Scientist: The target is adenosylmethionine decarboxylase, with this sequence: MNGLHLTADLYDCAADALLVDVALLTRLCHDRVAACGLQAVADCWHRFPDGPIGPGGMTGVVLLAESHLAIHTWPERGGVTLDVYVCNFGGDNSARAEALLQSLLQAFAPARQQIQRLQRGLEESA

The starting minibinder is: DRWAEQRENLEGLPEELRELYEAAAAGDGEAIDRRFERLLRRQGIRSESARRRLRAKKARLRRVEDPERAVELLRRMAEVVREVQ

Folding the sequences together gives this model.
């Protein structure tokens, strides 16, 4: 049982509405998950209170049939931290996870990004 | 003065945004905050969504050290202002 865990740190994102509007971000995530052939089964979102410097960020998770998408926004930095984790039991979910990551990168339009790819999962017993 | 070199790139922007640039050039966060609230009032920005987007950009402006980046932020603020006019 193998999984692919993608992480992305996004800097100076041009798509500023996505960083402060939880309804817009939620709809984007569900649309892009579906477009990539992954199935969202639930989500949970929280918007942090606005502070003296600016609006609070947001954190959320979209539960997928095969794992999750997690996102945190940092409006005061124009930043996003996110991760996509999928398990490969009975399908090519690694390609779908990569497509989802690329779709989200396109939507946030960061000036710079740092991505990591990790192999994870429970090894099959011999 | 790198900040002075970029001033011509603000031509055509609302006065309040040019004043924000000068506050940012001075490194004066309190002035940035005051000029920003003046922008919201003088431009009649009532949309909560627009106000949140603009406040996020103001927070980024307070952290910027690069005048070219500051100009970019101010141009994007002007776009939000125009959208709600």
């Amino acid at each position: 049982m193998n999984g692919l865990h993608l992480t992305a740190d996004l800097y100076d994102c041009a798509a500023d509405a996505l960083l402060v509007d939880v309804a817009l971000l939620t709809r984007l995530c569900h649309d892009r998950v579906a477009a990539c052939g992954l199935q969202a089964v639930a989500d949970c979102w929280h918007r942090f209170p606005d502070g003296p410097i600016g609006p609070g960020g947001m954190t959320g998770v979209v539960l997928l049939a095969e794992s999750h998408l997690a996102i945190h926004t940092w409006p005061e930095r124009g930043g996003v931290t996110l991760d996509v984790y999928v398990c490969n039991f009975g399908g090519d979910n690694s390609a779908r996870a990569e497509a989802l990551l690329q779709s989200l990168l396109q939507a946030f339009a960061p000036a710079r990004q740092q991505i990591q790819r990790l192999q994870r999962g429970l090894e099959e017993s011999a | 003065d790198r900040w002075a070199e970029q001033r011509e790139n603000l031509e055509g922007l609302p006065e309040e945004l040019r004043e924000l640039y000068e506050a940012a050039a001075a490194g004066d966060g309190e002035a940035i905050d005051r000029r920003f609230e003046r922008l919201l009032r003088r431009q009649g920005i009532r949309s909560e969504s627009a106000r949140r987007r603009l406040r996020a950009k103001k927070a980024r402006l307070r952290r910027v050290e690069d005048p070219e980046r500051a100009v970019e932020l101010l141009r994007r603020m002007a776009e939000v202002v125009r959208e709600v006019q």

Colleague: All structures and effects on binding here are computed predictions, not measurements.

Scientist: What does R55Y do in the binder's helix 4?

Colleague: It is predicted to be tolerated, with no gain, so Arg55 stays. The arginine only grazes target Ile53, Gly54 and Pro55. Tyrosine lies against the latter two and hydrogen-bonds to the target backbone at Gly51 and Pro52. Binder Ala59 loses its contact with target Ile53, which may offset those additions.

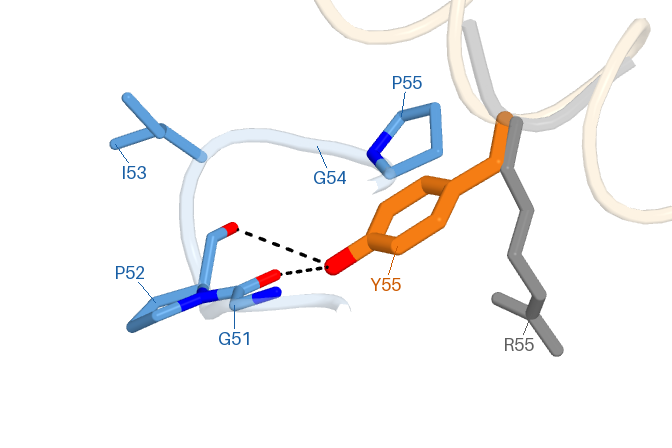
R55Y beside target Gly51 to Pro55, with the old side chain gray, the new one orange and target residues blue. Dashes in these pictures mark polar contacts in a single prediction; a bond that most other predictions lack is treated as absent in the text.

Scientist: How about Q6F in helix 1 with S49A in helix 4?

Colleague: Predicted binding is about the same, and neither change is kept. Neither position holds a lasting contact with the target, before or after, although binder Arg60 gains a hydrogen bond to the backbone of target Cys13.

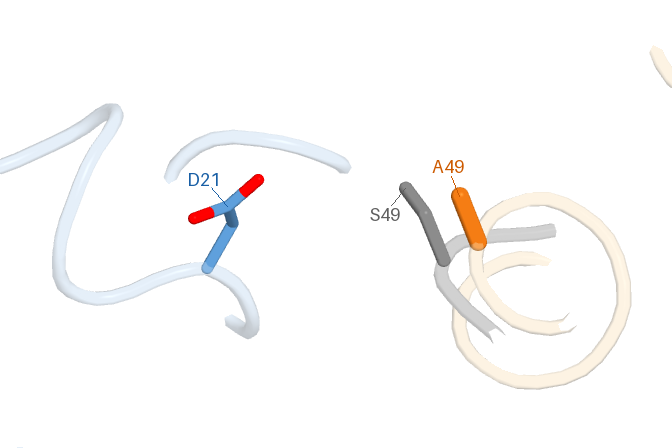
S49A near target Asp21.

Scientist: And R53Q with A59S, both in helix 4?

Colleague: The pair is predicted to be neutral, so the working design is unchanged. Binder Gln53 still touches target Ala17 but gives up arginine's salt bridge to target Asp16. Binder Ser59 hydrogen-bonds to the backbone of target Ile53, a residue alanine simply rested against. Binder Arg60 picks up a bridge to Asp16, possibly compensating for the lost one.

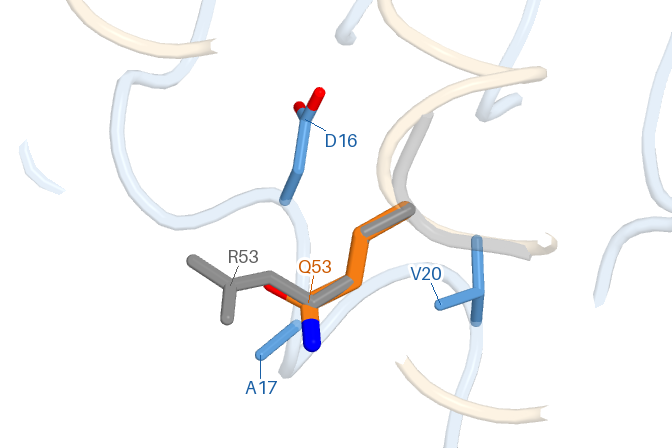
R53Q with target Asp16, Ala17 and Val20.

Scientist: What happens with R63S, further along that helix?

Colleague: This mutant is predicted to bind about equally well and is not adopted. Binder Arg63 leans on target Arg77, bringing like charges together, while serine makes no stable contact. Losing the packing and relieving the repulsion may cancel out.

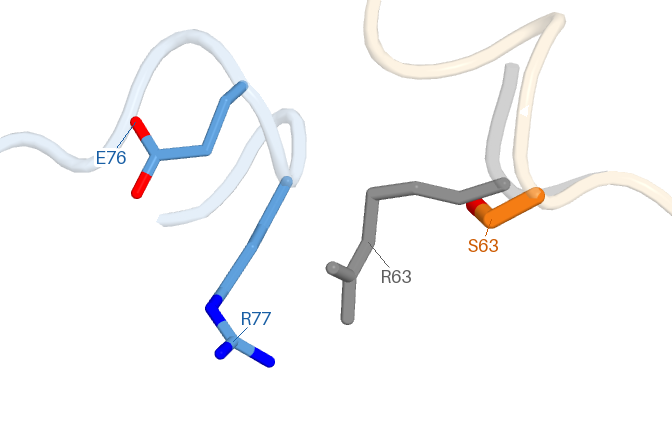
R63S near target Glu76 and Arg77.

Scientist: What about the neighbouring changes A59H and R60W?

Colleague: They are predicted to be severely damaging and are dropped. Binder Ala59 sat against target Ile53 and Glu76, while binder Arg60 formed a salt bridge with target Asp12 and lay along Arg77 and Gly78. The mutant cannot be placed reliably on the target. Added bulk or the lost charge could be responsible.

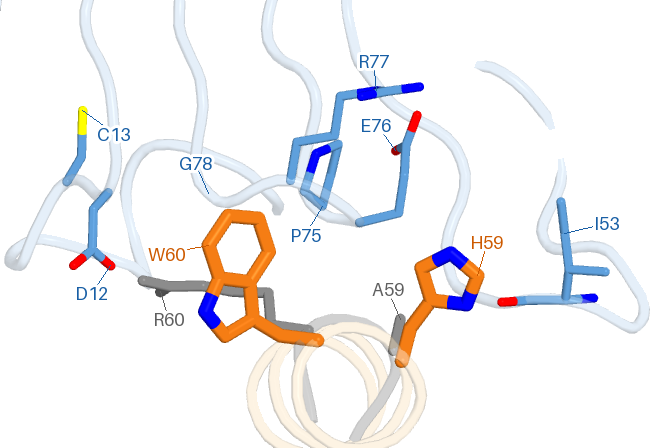
A59H and R60W among target Asp12, Cys13, Ile53 and Pro75 to Gly78.

Scientist: And A59V alone?

Colleague: It is predicted to bind better and becomes the working design. Valine only brushes target Ile53, Gly54 and Glu76, so tighter local packing doesn't explain it. Among several shifts elsewhere, binder Arg76 trades contact with target Ala14 for a salt bridge to target Asp12. The benefit may come from a small resettling of the interface.

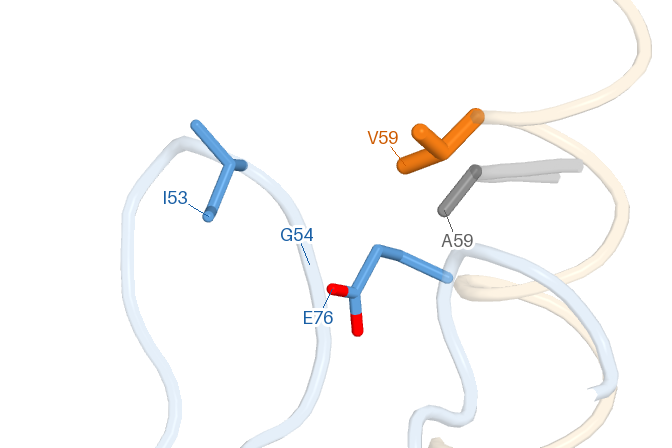
A59V beside target Ile53, Gly54 and Glu76.

Scientist: What follows from V59N together with R69G in helix 5?

Colleague: Binding is predicted to be far worse, so both are discarded. No dependable complex emerges. Glycine removes binder Arg69's salt bridge to target Asp12 and may loosen the helix, while asparagine puts a polar group where valine lightly met the target. Their effects can't be separated.

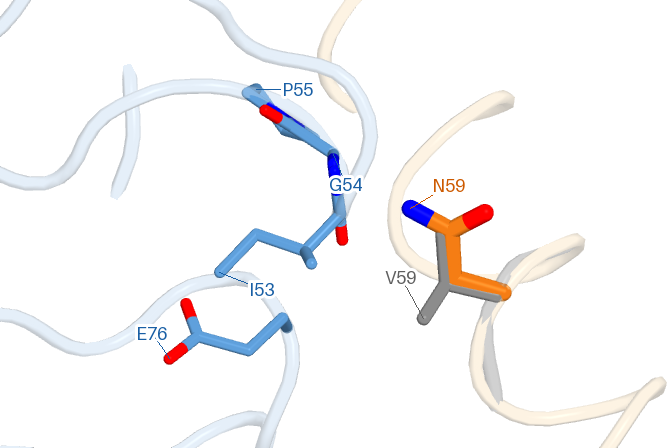
V59N laid onto the earlier design's pose, with target Ile53, Gly54, Pro55 and Glu76.

Scientist: How does R41E in helix 3 fare with K57L in helix 4?

Colleague: The combination is predicted to be advantageous, and both join the working design. Binder position 41 stays out of the interface. Binder Leu57 rests against target Asp16, replacing lysine's salt bridge, and binder Val59 settles onto target Glu76. Binder Arg60 gains contact with target Gly78 and a hydrogen bond to the Cys13 backbone. Closer packing may outweigh the lost bridge, but neither change can take sole credit.

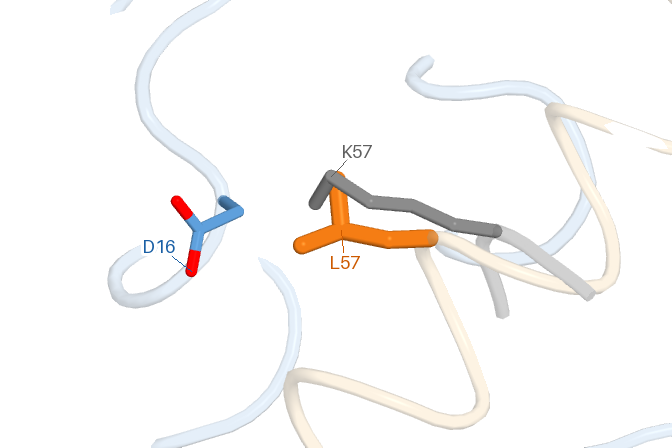
K57L next to target Asp16.

Scientist: Suppose L57R comes with V80H in helix 5?

Colleague: That mutant is predicted to bind much worse and is set aside. Binder Leu57 sat against target Asp16, which binder Val80 just reached. Arginine might seem a natural partner for aspartate, yet the binding arrangement becomes uncertain. Replacing both hydrophobic side chains may disturb how the binder's helices fit together.

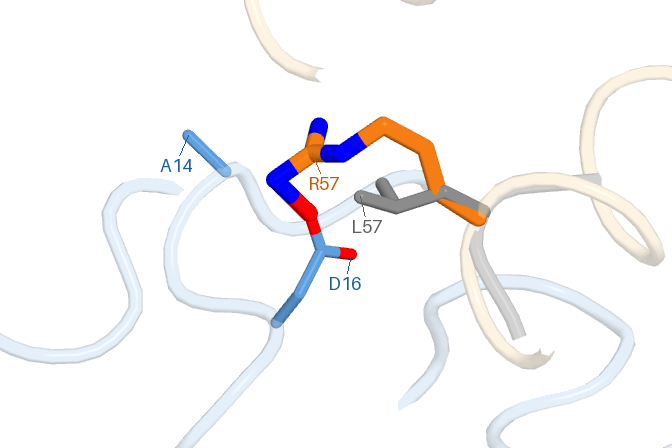
L57R with target Ala14 and Asp16.

Scientist: What do A56M and R60K do in helix 4?

Colleague: They are predicted to do heavy damage, and neither stays. Binder Ala56 fitted against target Pro55, whereas methionine reaches target Asp16, Leu19, Val20 and Pro75. Binder Lys60 keeps the hydrogen bond to target Cys13 and bridges to Asp16, but leaves target Arg77 and Gly78. The longer side chain at 56 may force a poorer fit despite touching more of the target.

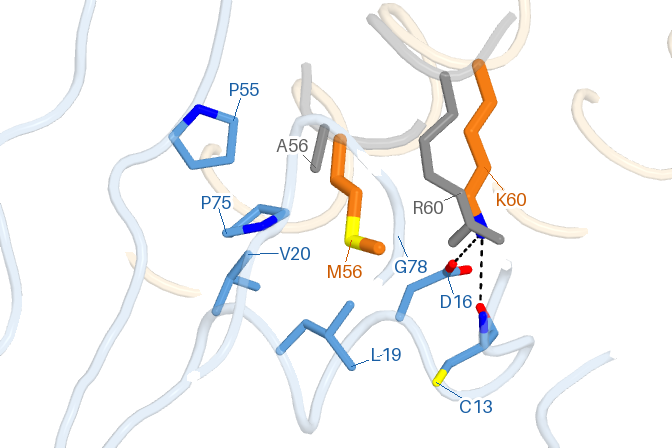
A56M and R60K amid target Cys13, Asp16, Leu19, Val20, Pro55, Pro75 and Gly78.

Scientist: And E72A with R75Q, in helix 5?

Colleague: This mutant is predicted to bind better, so both changes are carried forward. Neither position engages the target steadily in either form. Nearby, binder Arg76 gains a salt bridge to target Asp16 and loses packing against target Ala14. Perhaps removing binder Glu72, a helical turn away, frees that arginine, though the pair leaves this unresolved.

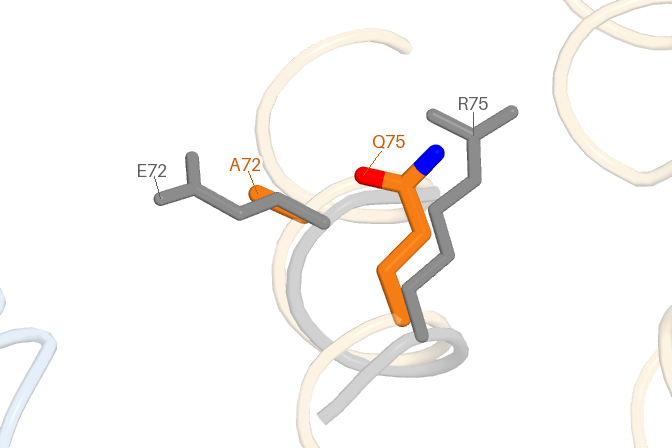
E72A and R75Q, with no target residue close enough to be drawn.

Scientist: What about W3L in helix 1 plus V59Y?

Colleague: Predicted binding is worse, and the working design stands. Binder position 3 has no regular partner on the target either way. Binder Tyr59 retains valine's contact with target Glu76, adds Ile53 and Gly54, and hydrogen-bonds to the Pro52 backbone. Those contacts don't explain the decline, and losing the tryptophan could affect the binder's own fold.

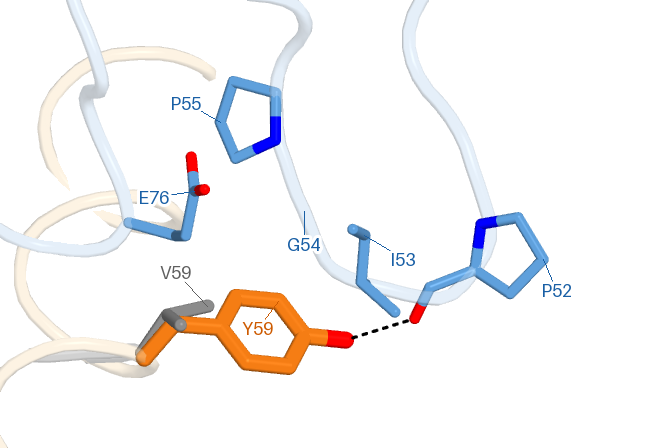
V59Y beside target Pro52 to Pro55 and Glu76.

Scientist: How does A56M behave alongside L57I?

Colleague: It is predicted to bind far worse, and the pair is rejected. Binder Met56 again spreads across target Asp16, Leu19, Val20 and Pro75, this time keeping Pro55. Binder Ile57 hardly reaches Asp16, and binder Arg52 comes off Pro55. Both methionine mutants fare badly, suggesting that space at 56 is limited.

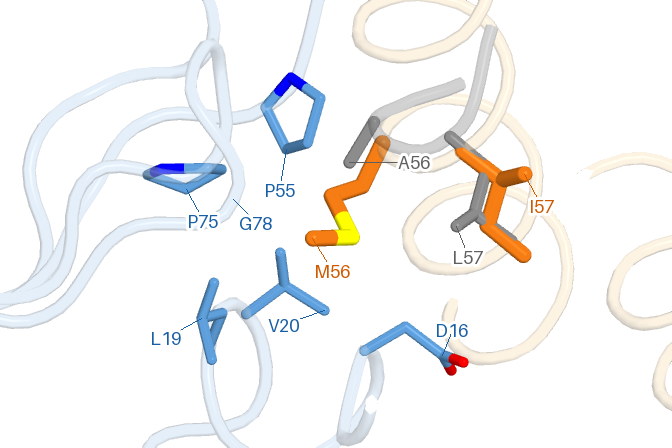
A56M and L57I with target Asp16, Leu19, Val20, Pro55, Pro75 and Gly78.

Scientist: What is the effect of R52M in helix 4?

Colleague: The change is predicted to be damaging, so binder Arg52 remains. Methionine preserves packing against target Arg47 and Pro55 and touches Val20. However, it cannot make arginine's salt bridge to target Asp50 or its hydrogen bond to the Val20 backbone. Those polar links seem worth the cost of sitting near the target's positive Arg47.

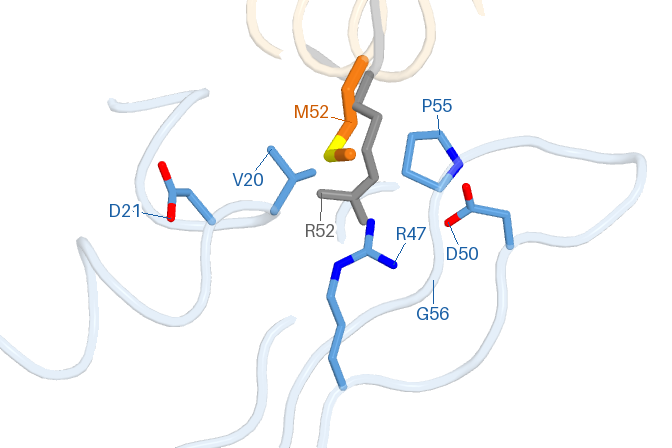
R52M among target Val20, Asp21, Arg47, Asp50, Pro55 and Gly56.

Scientist: And R63D combined with R76N in helix 5?

Colleague: Together they are predicted to bind worse and are not retained. Binder Asp63 finds no lasting partner, although its charge complements target Arg77. Binder Asn76 keeps the hydrogen bond to the backbone of target Ala14, but the salt bridge to target Asp16 becomes a hydrogen bond. Since serine was tolerated at 63, the lost bridge is a plausible cause.

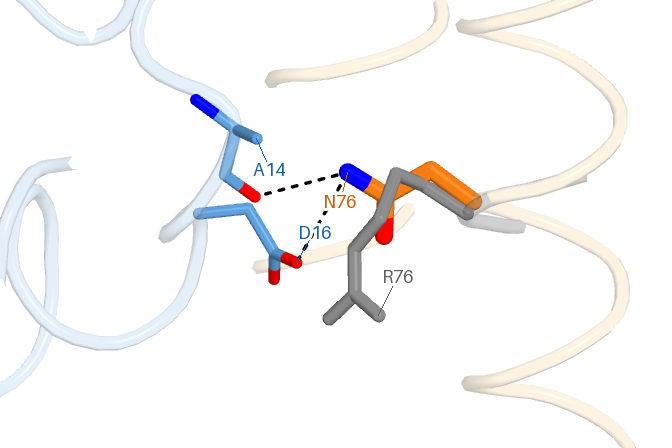
R76N near target Ala14 and Asp16.

Scientist: What comes of R52H with R69E?

Colleague: Much worse binding is predicted, so neither is taken up. The mutant has no convincing position on the target. It loses the binder arginines that paired with target Asp50 and Asp12. Histidine is shorter and mostly uncharged, and glutamate would probably repel Asp12.

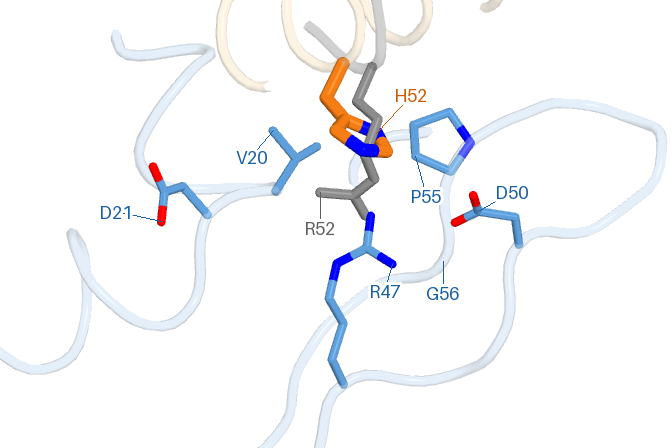
R52H with target Val20, Asp21, Arg47, Asp50, Pro55 and Gly56.

Scientist: How about R69L and R76K?

Colleague: These are predicted to be highly damaging, and both arginines stay. Binder Leu69 merely skims target Asp12. Binder Lys76 holds the backbone of target Ala14 and touches Asp16, but forms no salt bridge despite its charge. Helix 5 thus loses its ionic links to both aspartates, which probably accounts for the drop.

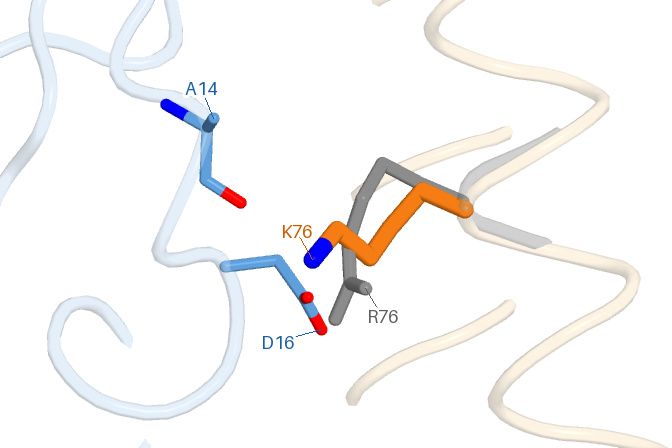
R76K beside target Ala14 and Asp16.

Scientist: What does A56F do by itself?

Colleague: It is predicted to bind far worse, so alanine is kept. Binder Ala56 nestled against target Pro55, and with phenylalanine there is no trustworthy bound structure. This isolated change supports the inference from the methionine mutants that a large side chain doesn't fit here.

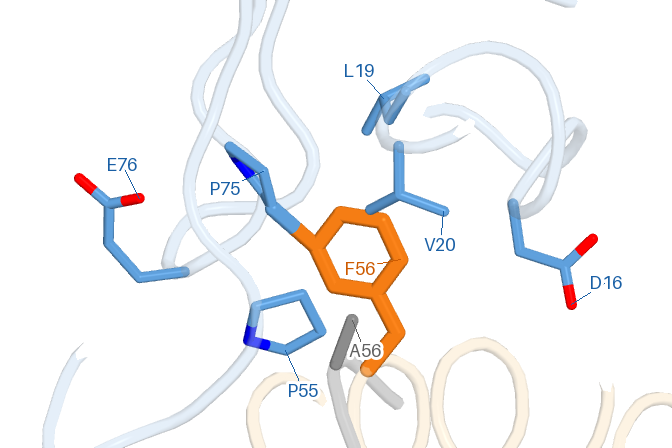
A56F amid target Asp16, Leu19, Val20, Pro55, Pro75 and Glu76.

Scientist: And V59N paired with R63E?

Colleague: The pair is predicted to be very damaging and is left out. Binder Val59 rested on target Glu76, and binder Arg63 lay near target Arg77. Glutamate might attract that arginine but could also repel Glu76, and the mutant's placement is too uncertain to tell. Both mutants containing Asn59 fare badly, casting suspicion on it without isolating it.

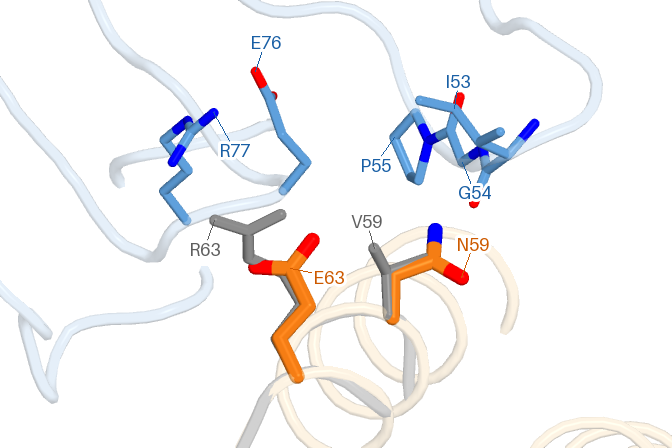
V59N and R63E laid onto the earlier design's pose, with target Ile53 to Pro55, Glu76 and Arg77.

Scientist: Which design comes out best overall?

Colleague: The one carrying R41E, K57L, A59V, E72A and R75Q. It is predicted to bind far better than the start, with a confidently modelled interface. Its sequence is: DRWAEQRENLEGLPEELRELYEAAAAGDGEAIDRRFERLLERQGIRSESARRRLRALKVRLRRVEDPERAVALLQRMAEVVREVQ

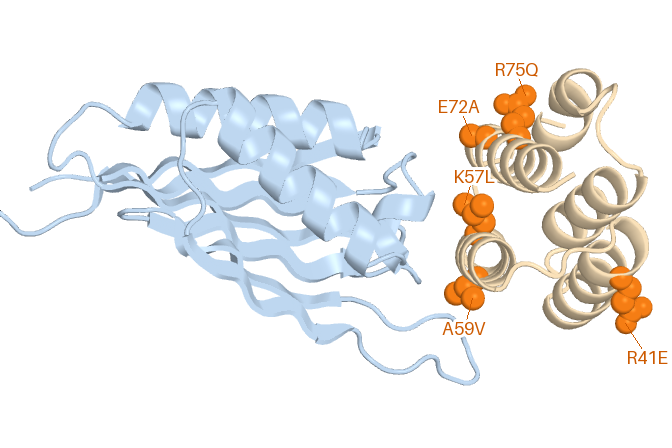
The whole final complex, with the target pale blue, the binder pale orange and side chains that differ from the start as orange spheres.

Scientist: So what does this target want from a binder?

Colleague: The predictions favor arginines on helices 4 and 5 that reach the target's aspartates and backbone. Binder Arg52 pairs with target Asp50, binder Arg69 with target Asp12, and binder Arg53 and Arg76 with target Asp16. Binder Arg60 holds the backbone of target Cys13 and lies along Arg77 and Gly78. The evidence is clearest for Arg52, since the others change only in pairs, and Arg53 appears replaceable in the starting design.

Between those anchors, the predictions favor nonpolar side chains of modest size: alanine at 56 against target Pro55, leucine at 57 against target Asp16, and valine at 59 against target Glu76. Binder positions 55 and 63 allow some variation.

They argue against bulk at 56 and against removing the salt bridges at 52, 69 and 76. Asparagine or an aromatic ring at 59 and an acidic residue at 63 also look unfavorable, though those appear only alongside other changes. Extra contacts alone are no promise of better predicted binding.